Fitting a nanobody to the tail of an endonuclease

A protein surface made mostly of loop poses an awkward chemical problem. Its greasy side chains lie among exposed backbone groups, and a binder has to cover the former without cutting the latter off from hydrogen bonds. The site here was such a surface: the C-terminal stretch of a Flavobacteriaceae endonuclease, together with a neighbouring strand. The binder was a nanobody, changed one residue per round, with the best design so far serving as the parent sequence. All structures and binding outcomes came from a computer model, and none was measured.

Target sequence: MKTSYTYIISNKYRTTFYTGVTSNLSKRITEHQNGIGSEFTKKYNLKDLVYYEEFTDINQAIAREKQIKNWKKKWKLNLIKEKNPFLTTLQIM

Starting nanobody: QVQLVETGGGLVQPGGSLRLSCTASGFTFSSFNMTWYRQAPGKQRELVAVITSSGSTANYTDSVRGRFTISRDNTKNMVYLQMNSLKPEDTAVYYCNVLMGKSWGQGTQVTVSS

The predicted pose of the binder on its target:
Amino acid sequence: MKTSYTYIISNKYRTTFYTGVTSNLSKRITEHQNGIGSEFTKKYNLKDLVYYEEFTDINQAIAREKQIKNWKKKWKLNLIKEKNPFLTTLQIM
Amino acid sequence: QVQLVETGGGLVQPGGSLRLSCTASGFTFSSFNMTWYRQAPGKQRELVAVITSSGSTANYTDSVRGRFTISRDNTKNMVYLQMNSLKPEDTAVYYCNVLMGKSWGQGTQVTVSS
Repeated sequence: MKTSYTYIISNKYRTTFYTGVTSNLSKRITEHQNGIGSEFTKKYNLKDLVYYEEFTDINQAIAREKQIKNWKKKWKLNLIKEKNPFLTTLQIM
Repeated sequence: QVQLVETGGGLVQPGGSLRLSCTASGFTFSSFNMTWYRQAPGKQRELVAVITSSGSTANYTDSVRGRFTISRDNTKNMVYLQMNSLKPEDTAVYYCNVLMGKSWGQGTQVTVSS
């Protein structure tokens, strides 16, 4: 059984958001925090996890990531705020 | 296994105060932001307050801002919610958790009734 994740990270000021997909959320977030990632996430210093969803099928996670990345910022914020209304950095247990 | 035990609820009149306590175990408490949620009958559980792992920063939903104060004691693995100027709309079962945590305690009932 393999868990896949669609996730959203942001900068300290919560002005810029990035949507990604991974099979290992803890490792991927650590990579972002160490400055390892896409040119976009490095350029805008996106290190803080603010949202994620779990899937048992990677194709569902990819489809969700494609859906969310096309949204305007306001719509992404509405999604995040349903479960994380203060945009607080999430910690993976 | 994560365990969360909420206490301090009760019946109070509007304008009254209560102090809720939560004892947490089964994880490294001082490494995690902690939250209070509440769930009124027939409603979805909603986040009320969050406090950072160090206790340095807190945030609140608008309906409780200025009336509720979240705090923590990392030496005792406890988180608190001081609830002042209580209103009937604050009536709910209150739960503590890590943010987006999946393990829940039984909660503590707060009832504000004239």

Residues are numbered sequentially along each chain, without an antibody numbering scheme. At the start, the nanobody's CDR1 loop lay along target residues Thr89 to Met93, while CDR2 and nearby framework covered the target's Pro85 and Phe86. CDR3 reached across the target's Leu90 to Tyr52 and Glu54 on the strand.

The first round changed phenylalanine 27 to leucine in CDR1, which, from what the model said, likely diminished binding greatly. Phe27 had rested against the target's Met93, and with leucine there was no reliable placement of the nanobody. Methionine sulfur associates well with aromatic rings, which a smaller aliphatic side chain may have struggled to replace.

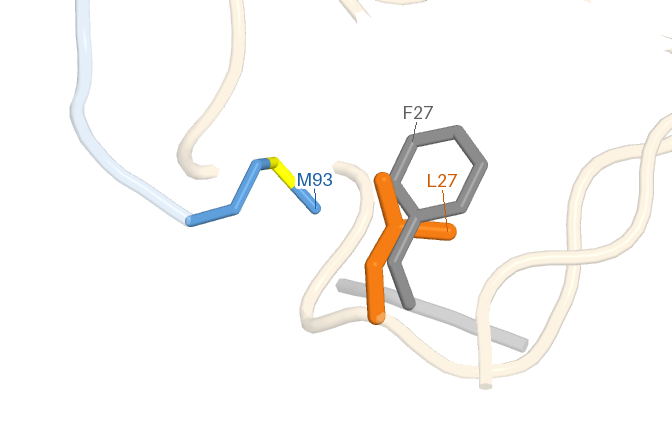
Phenylalanine 27 to leucine beside target Met93, with the old side chain gray, the new one orange and the target blue. In every panel, a dashed line is a polar contact in that particular model; the text goes by what most predictions agree on, which may be fewer bonds.

The next change was leucine 99 to proline in CDR3, and the predicted hold on the target was looser. Leu99 had touched the target's Thr88 and Leu90, whereas the proline variant could not be positioned with confidence. Proline restricts the backbone and removes an amide hydrogen, either of which could have disturbed the loop.

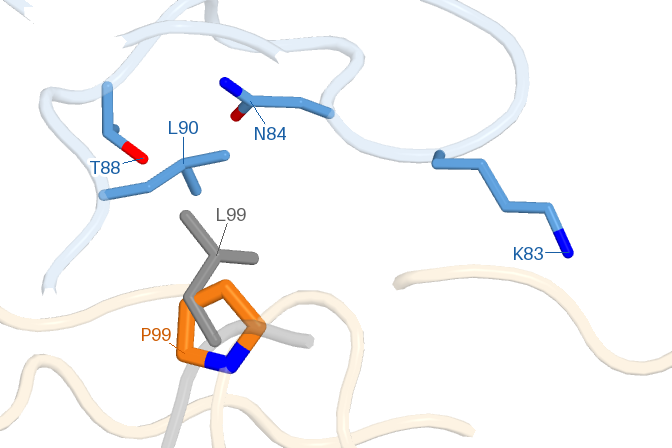
Leucine 99 to proline, with target Lys83, Asn84, Thr88 and Leu90.

For asparagine 59 to phenylalanine in CDR2, the computed result was tighter binding. Asparagine had met only the target's Phe86, while the new ring also reached Thr88, probably giving that aromatic patch a broader nonpolar partner. Elsewhere, the nanobody's Leu99 traded target Thr88 for Asn84, and its Ser31 lost a backbone hydrogen bond to target Gln91. This variant became the parent sequence.

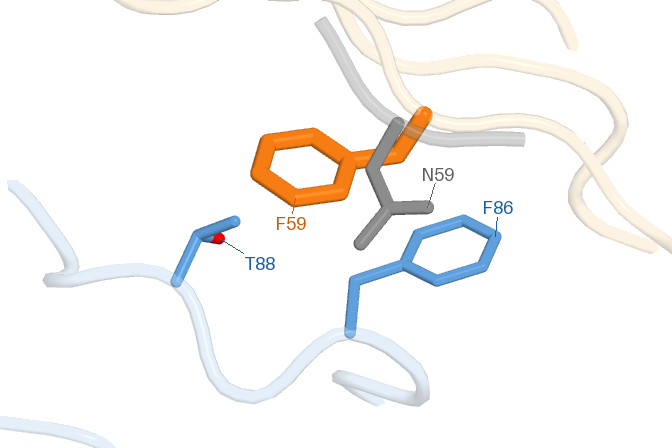
Asparagine 59 to phenylalanine, with target Phe86 and Thr88.

According to the model, changing asparagine 33 to tyrosine in CDR1 likely weakened binding severely. Asn33 had made a backbone hydrogen bond to the target's Gln91, and tyrosine left no trustworthy complex to inspect. A large ring may not have fitted where the chains ran so close.

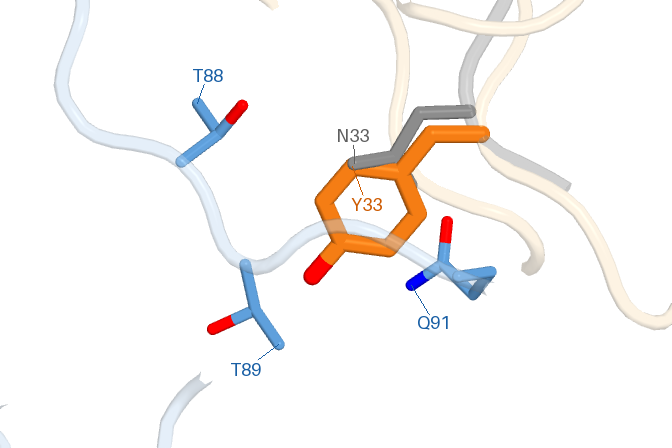
Asparagine 33 to tyrosine, with target Thr88, Thr89 and Gln91.

Next door, phenylalanine 32 to leucine made the predicted hold far looser. Phe32 had spread across the target's Gln91, Ile92 and Met93, and without it the binding arrangement became uncertain. Leucine probably lacked the breadth to cover the tip of the tail.

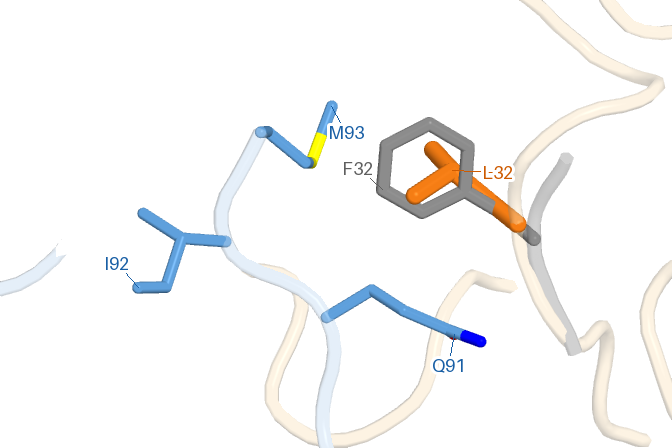
Phenylalanine 32 to leucine, with target Gln91, Ile92 and Met93.

The calculation for asparagine 33 to aspartate gave weaker binding. The backbone hydrogen bond to target Gln91 survived, so the contacts alone did not explain the loss. Aspartate has nearly the same shape, but it replaces a hydrogen bond donor with a negative charge, which may have been costly beside the target's backbone carbonyls.

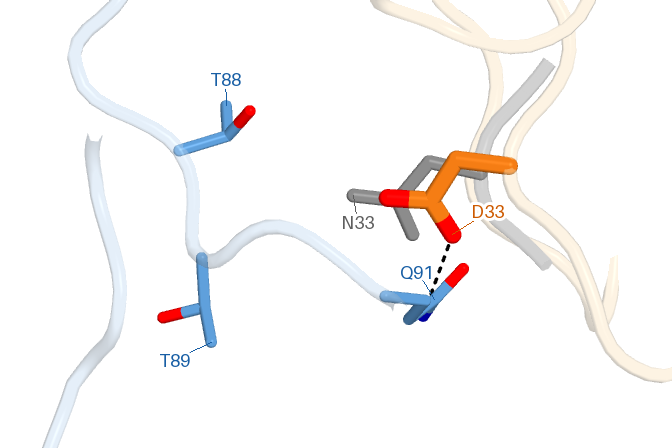
Asparagine 33 to aspartate, with target Thr88, Thr89 and Gln91.

Asparagine 33 to leucine, the model suggested, cut binding sharply. The parent's link to target Gln91 gave way to a complex too uncertain to read. Leucine is close to asparagine in size, which pointed to polarity mattering here as well as fit.

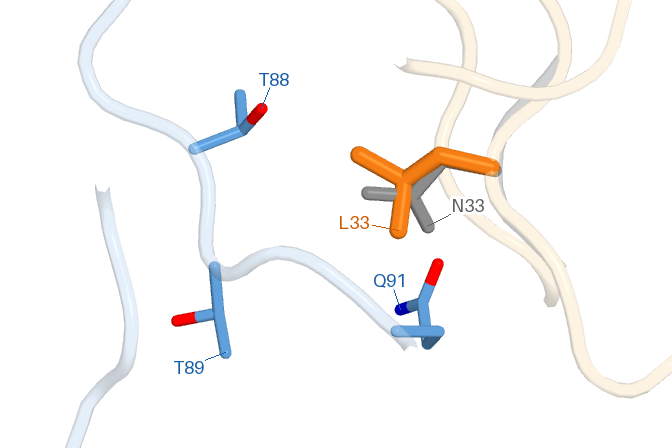
Asparagine 33 to leucine, laid onto the parent's pose, with target Thr88, Thr89 and Gln91.

With asparagine 33 to valine, the expected hold was much looser. Again, no dependable placement replaced the one bonded to target Gln91. Since even a small nonpolar side chain fared badly, the likeliest reading was that this position favored a compact, neutral, polar group.

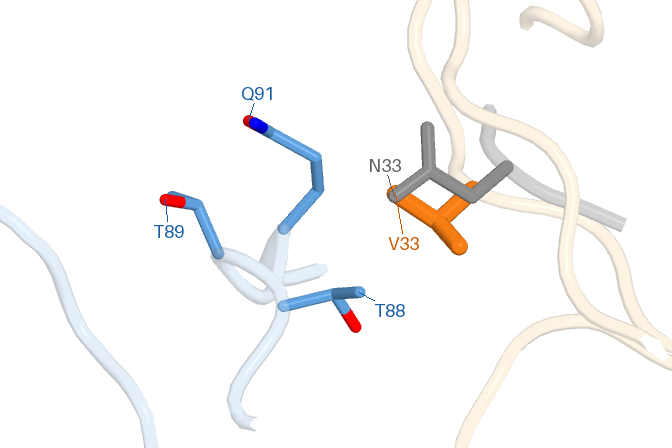
Asparagine 33 to valine, with target Thr88, Thr89 and Gln91.

Computed binding was essentially unaltered by serine 31 to threonine in CDR1. Both residues only grazed the target's Gln91, so the added methyl group apparently had little to press against. The parent sequence was kept.

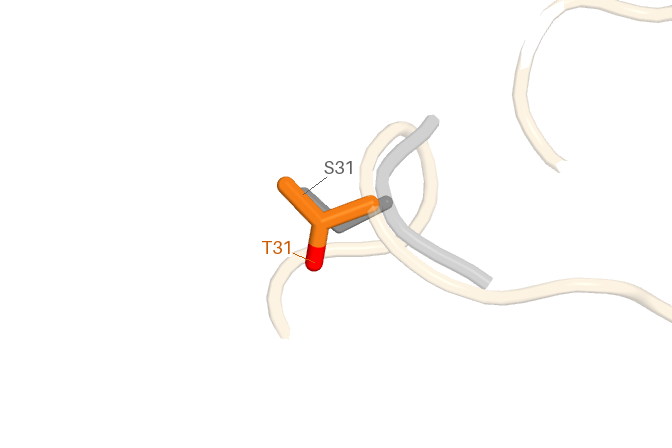
Serine 31 to threonine, with no target residue near enough to draw.

From what the model said, valine 98 to isoleucine in CDR3 likely enhanced binding. Both side chains sat against the target's Met93. Isoleucine keeps valine's branched shape and adds a carbon, which may have filled the space beside the methionine more snugly. The change joined Phe59 in the parent sequence.

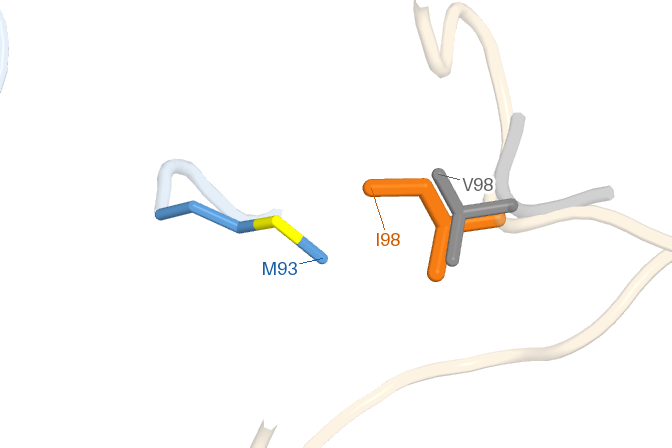
Valine 98 to isoleucine, with target Met93.

After leucine 99 to valine, the predicted hold was neither tighter nor looser. The shorter side chain still reached the target's Asn84 and Leu90, although the nanobody's Asn33 lost its hydrogen bond to target Gln91. Leucine stayed.

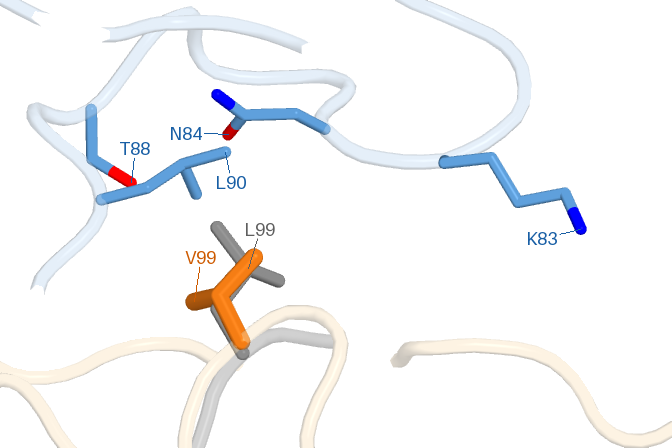
Leucine 99 to valine, with target Lys83, Asn84, Thr88 and Leu90.

Phenylalanine 59 to leucine produced weaker computed binding. Leucine kept the contact with target Phe86 but fell short of Thr88, and the hydrogen bond to target Gln91 shifted from the nanobody's Asn33 to its Ser31. Like the original asparagine, leucine covered less of the patch, suggesting that the ring's reach mattered beyond simple greasiness.

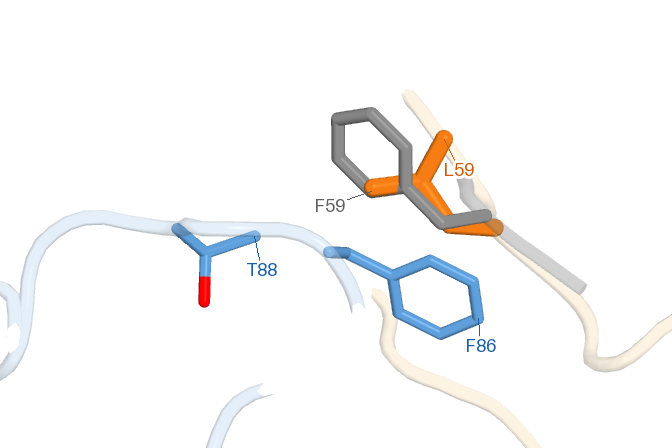
Phenylalanine 59 to leucine, with target Phe86 and Thr88.

The model indicated that leucine 99 to asparagine likely had no real effect on binding. Asparagine stayed against target Leu90 and exchanged the contact with Asn84 for a hydrogen bond to the backbone of Lys83. The new bond may have offset the lost packing, and the parent sequence stood.

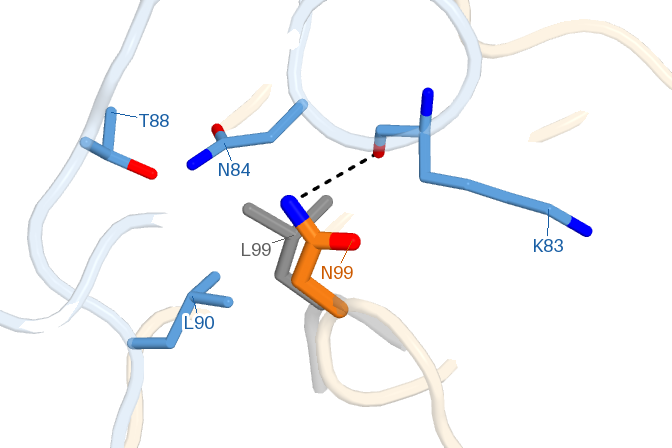
Leucine 99 to asparagine, with target Lys83, Asn84, Thr88 and Leu90.

Serine 31 to arginine left the expected hold about where it was. Despite its length and charge, arginine merely brushed target Gln91, as serine had, and it was not adopted.

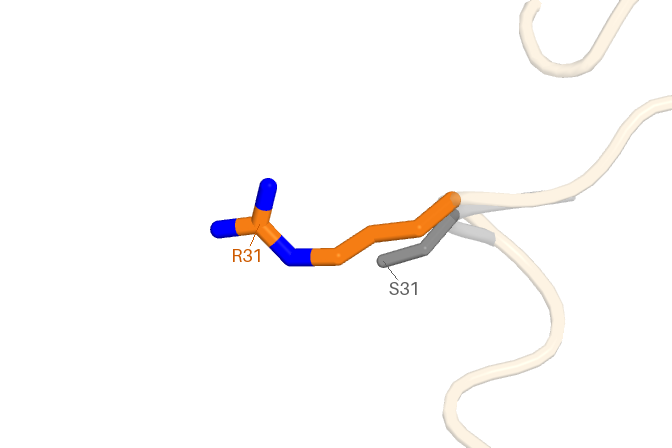
Serine 31 to arginine, with no target residue near enough to draw.

Phenylalanine 27 to leucine, now made in the parent carrying Phe59 and Ile98, gave weaker computed binding. This time the complex could be read: leucine hardly reached target Met93, where the ring had packed, and the nanobody's Asn33 lost its hydrogen bond to target Gln91. That supported the idea that the ring's bulk helped seat CDR1.

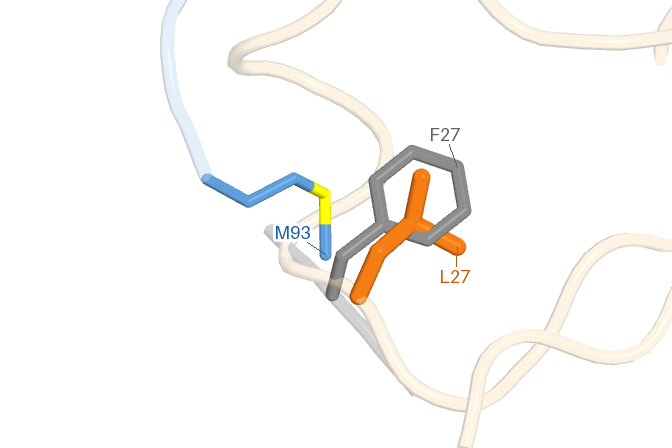
Phenylalanine 27 to leucine in the updated parent, with target Met93.

By the model's account, leucine 99 to isoleucine likely strengthened binding. The target partners remained Asn84 and Leu90, so the contacts offered no clear explanation. Valine branches in the same place and had made no difference, so any better fit presumably needed both isoleucine's branching and its length. Ile99 entered the parent sequence.

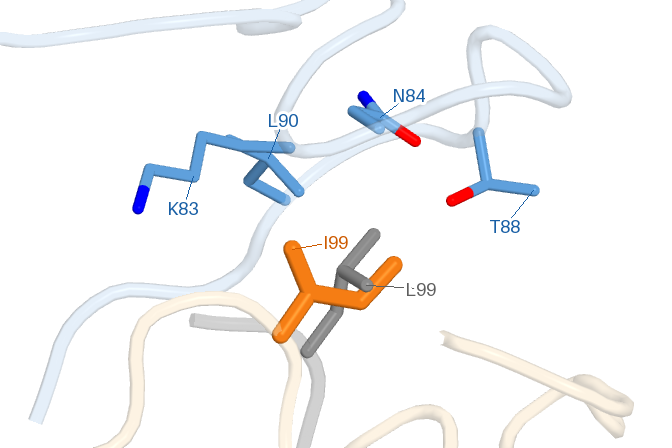
Leucine 99 to isoleucine, with target Lys83, Asn84, Thr88 and Leu90.

For serine 31 to asparagine, computed binding was about the same. Asparagine skimmed target Gln91 just as serine had, consistent with a position at the edge of the interface. Serine was retained.

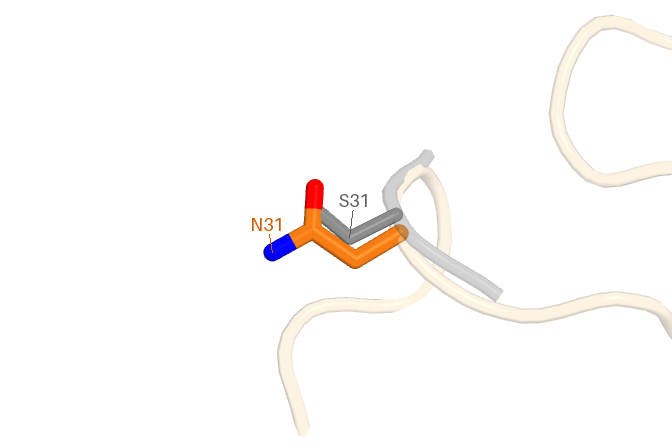
Serine 31 to asparagine, with no target residue near enough to draw.

The best design combined asparagine 59 to phenylalanine, valine 98 to isoleucine and leucine 99 to isoleucine. It was predicted to bind far better than the starting nanobody, with a confidently modelled interface.

Final nanobody: QVQLVETGGGLVQPGGSLRLSCTASGFTFSSFNMTWYRQAPGKQRELVAVITSSGSTAFYTDSVRGRFTISRDNTKNMVYLQMNSLKPEDTAVYYCNIIMGKSWGQGTQVTVSS

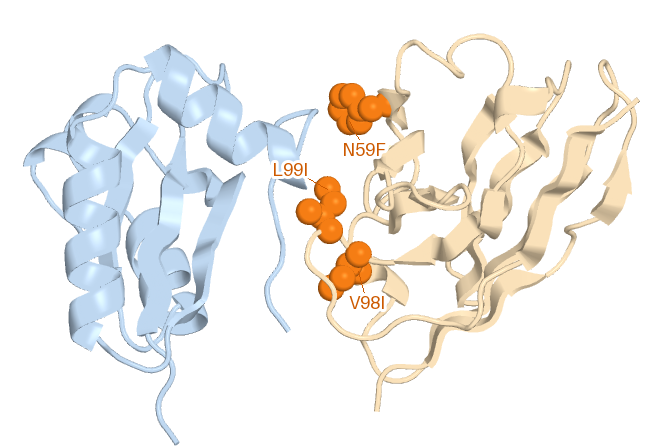
The final complex, with the target pale blue, the nanobody pale orange and the side chains that differ from the start as orange spheres.

On this target, the predictions favored enclosing Met93 with the nanobody's aromatic Phe27 and Phe32 and its branched Ile98, with framework Val2 alongside. They also favored a ring at nanobody position 59 spanning target Phe86 and Thr88, next to where the nanobody's Leu47 and Val50 met Phe86. Between these patches, nanobody position 33 did best as asparagine, which in the final model hydrogen bonded to the backbone of target Thr89 and, through a backbone bond, to Gln91.

Against target Asn84 and Leu90, isoleucine was preferred at nanobody position 99, though leucine, valine and asparagine were tolerated. Position 31 accepted every replacement tried. The nanobody's Met100 lay against target Tyr51, Tyr52, Lys83 and Leu90, and its Lys102 formed a salt bridge with target Glu54, but neither was varied, so their importance remained untested. What the predictions argued against was trading the rings at nanobody positions 27, 32 or 59 for leucine, putting proline at 99, or placing a bulky, greasy or acidic side chain at 33.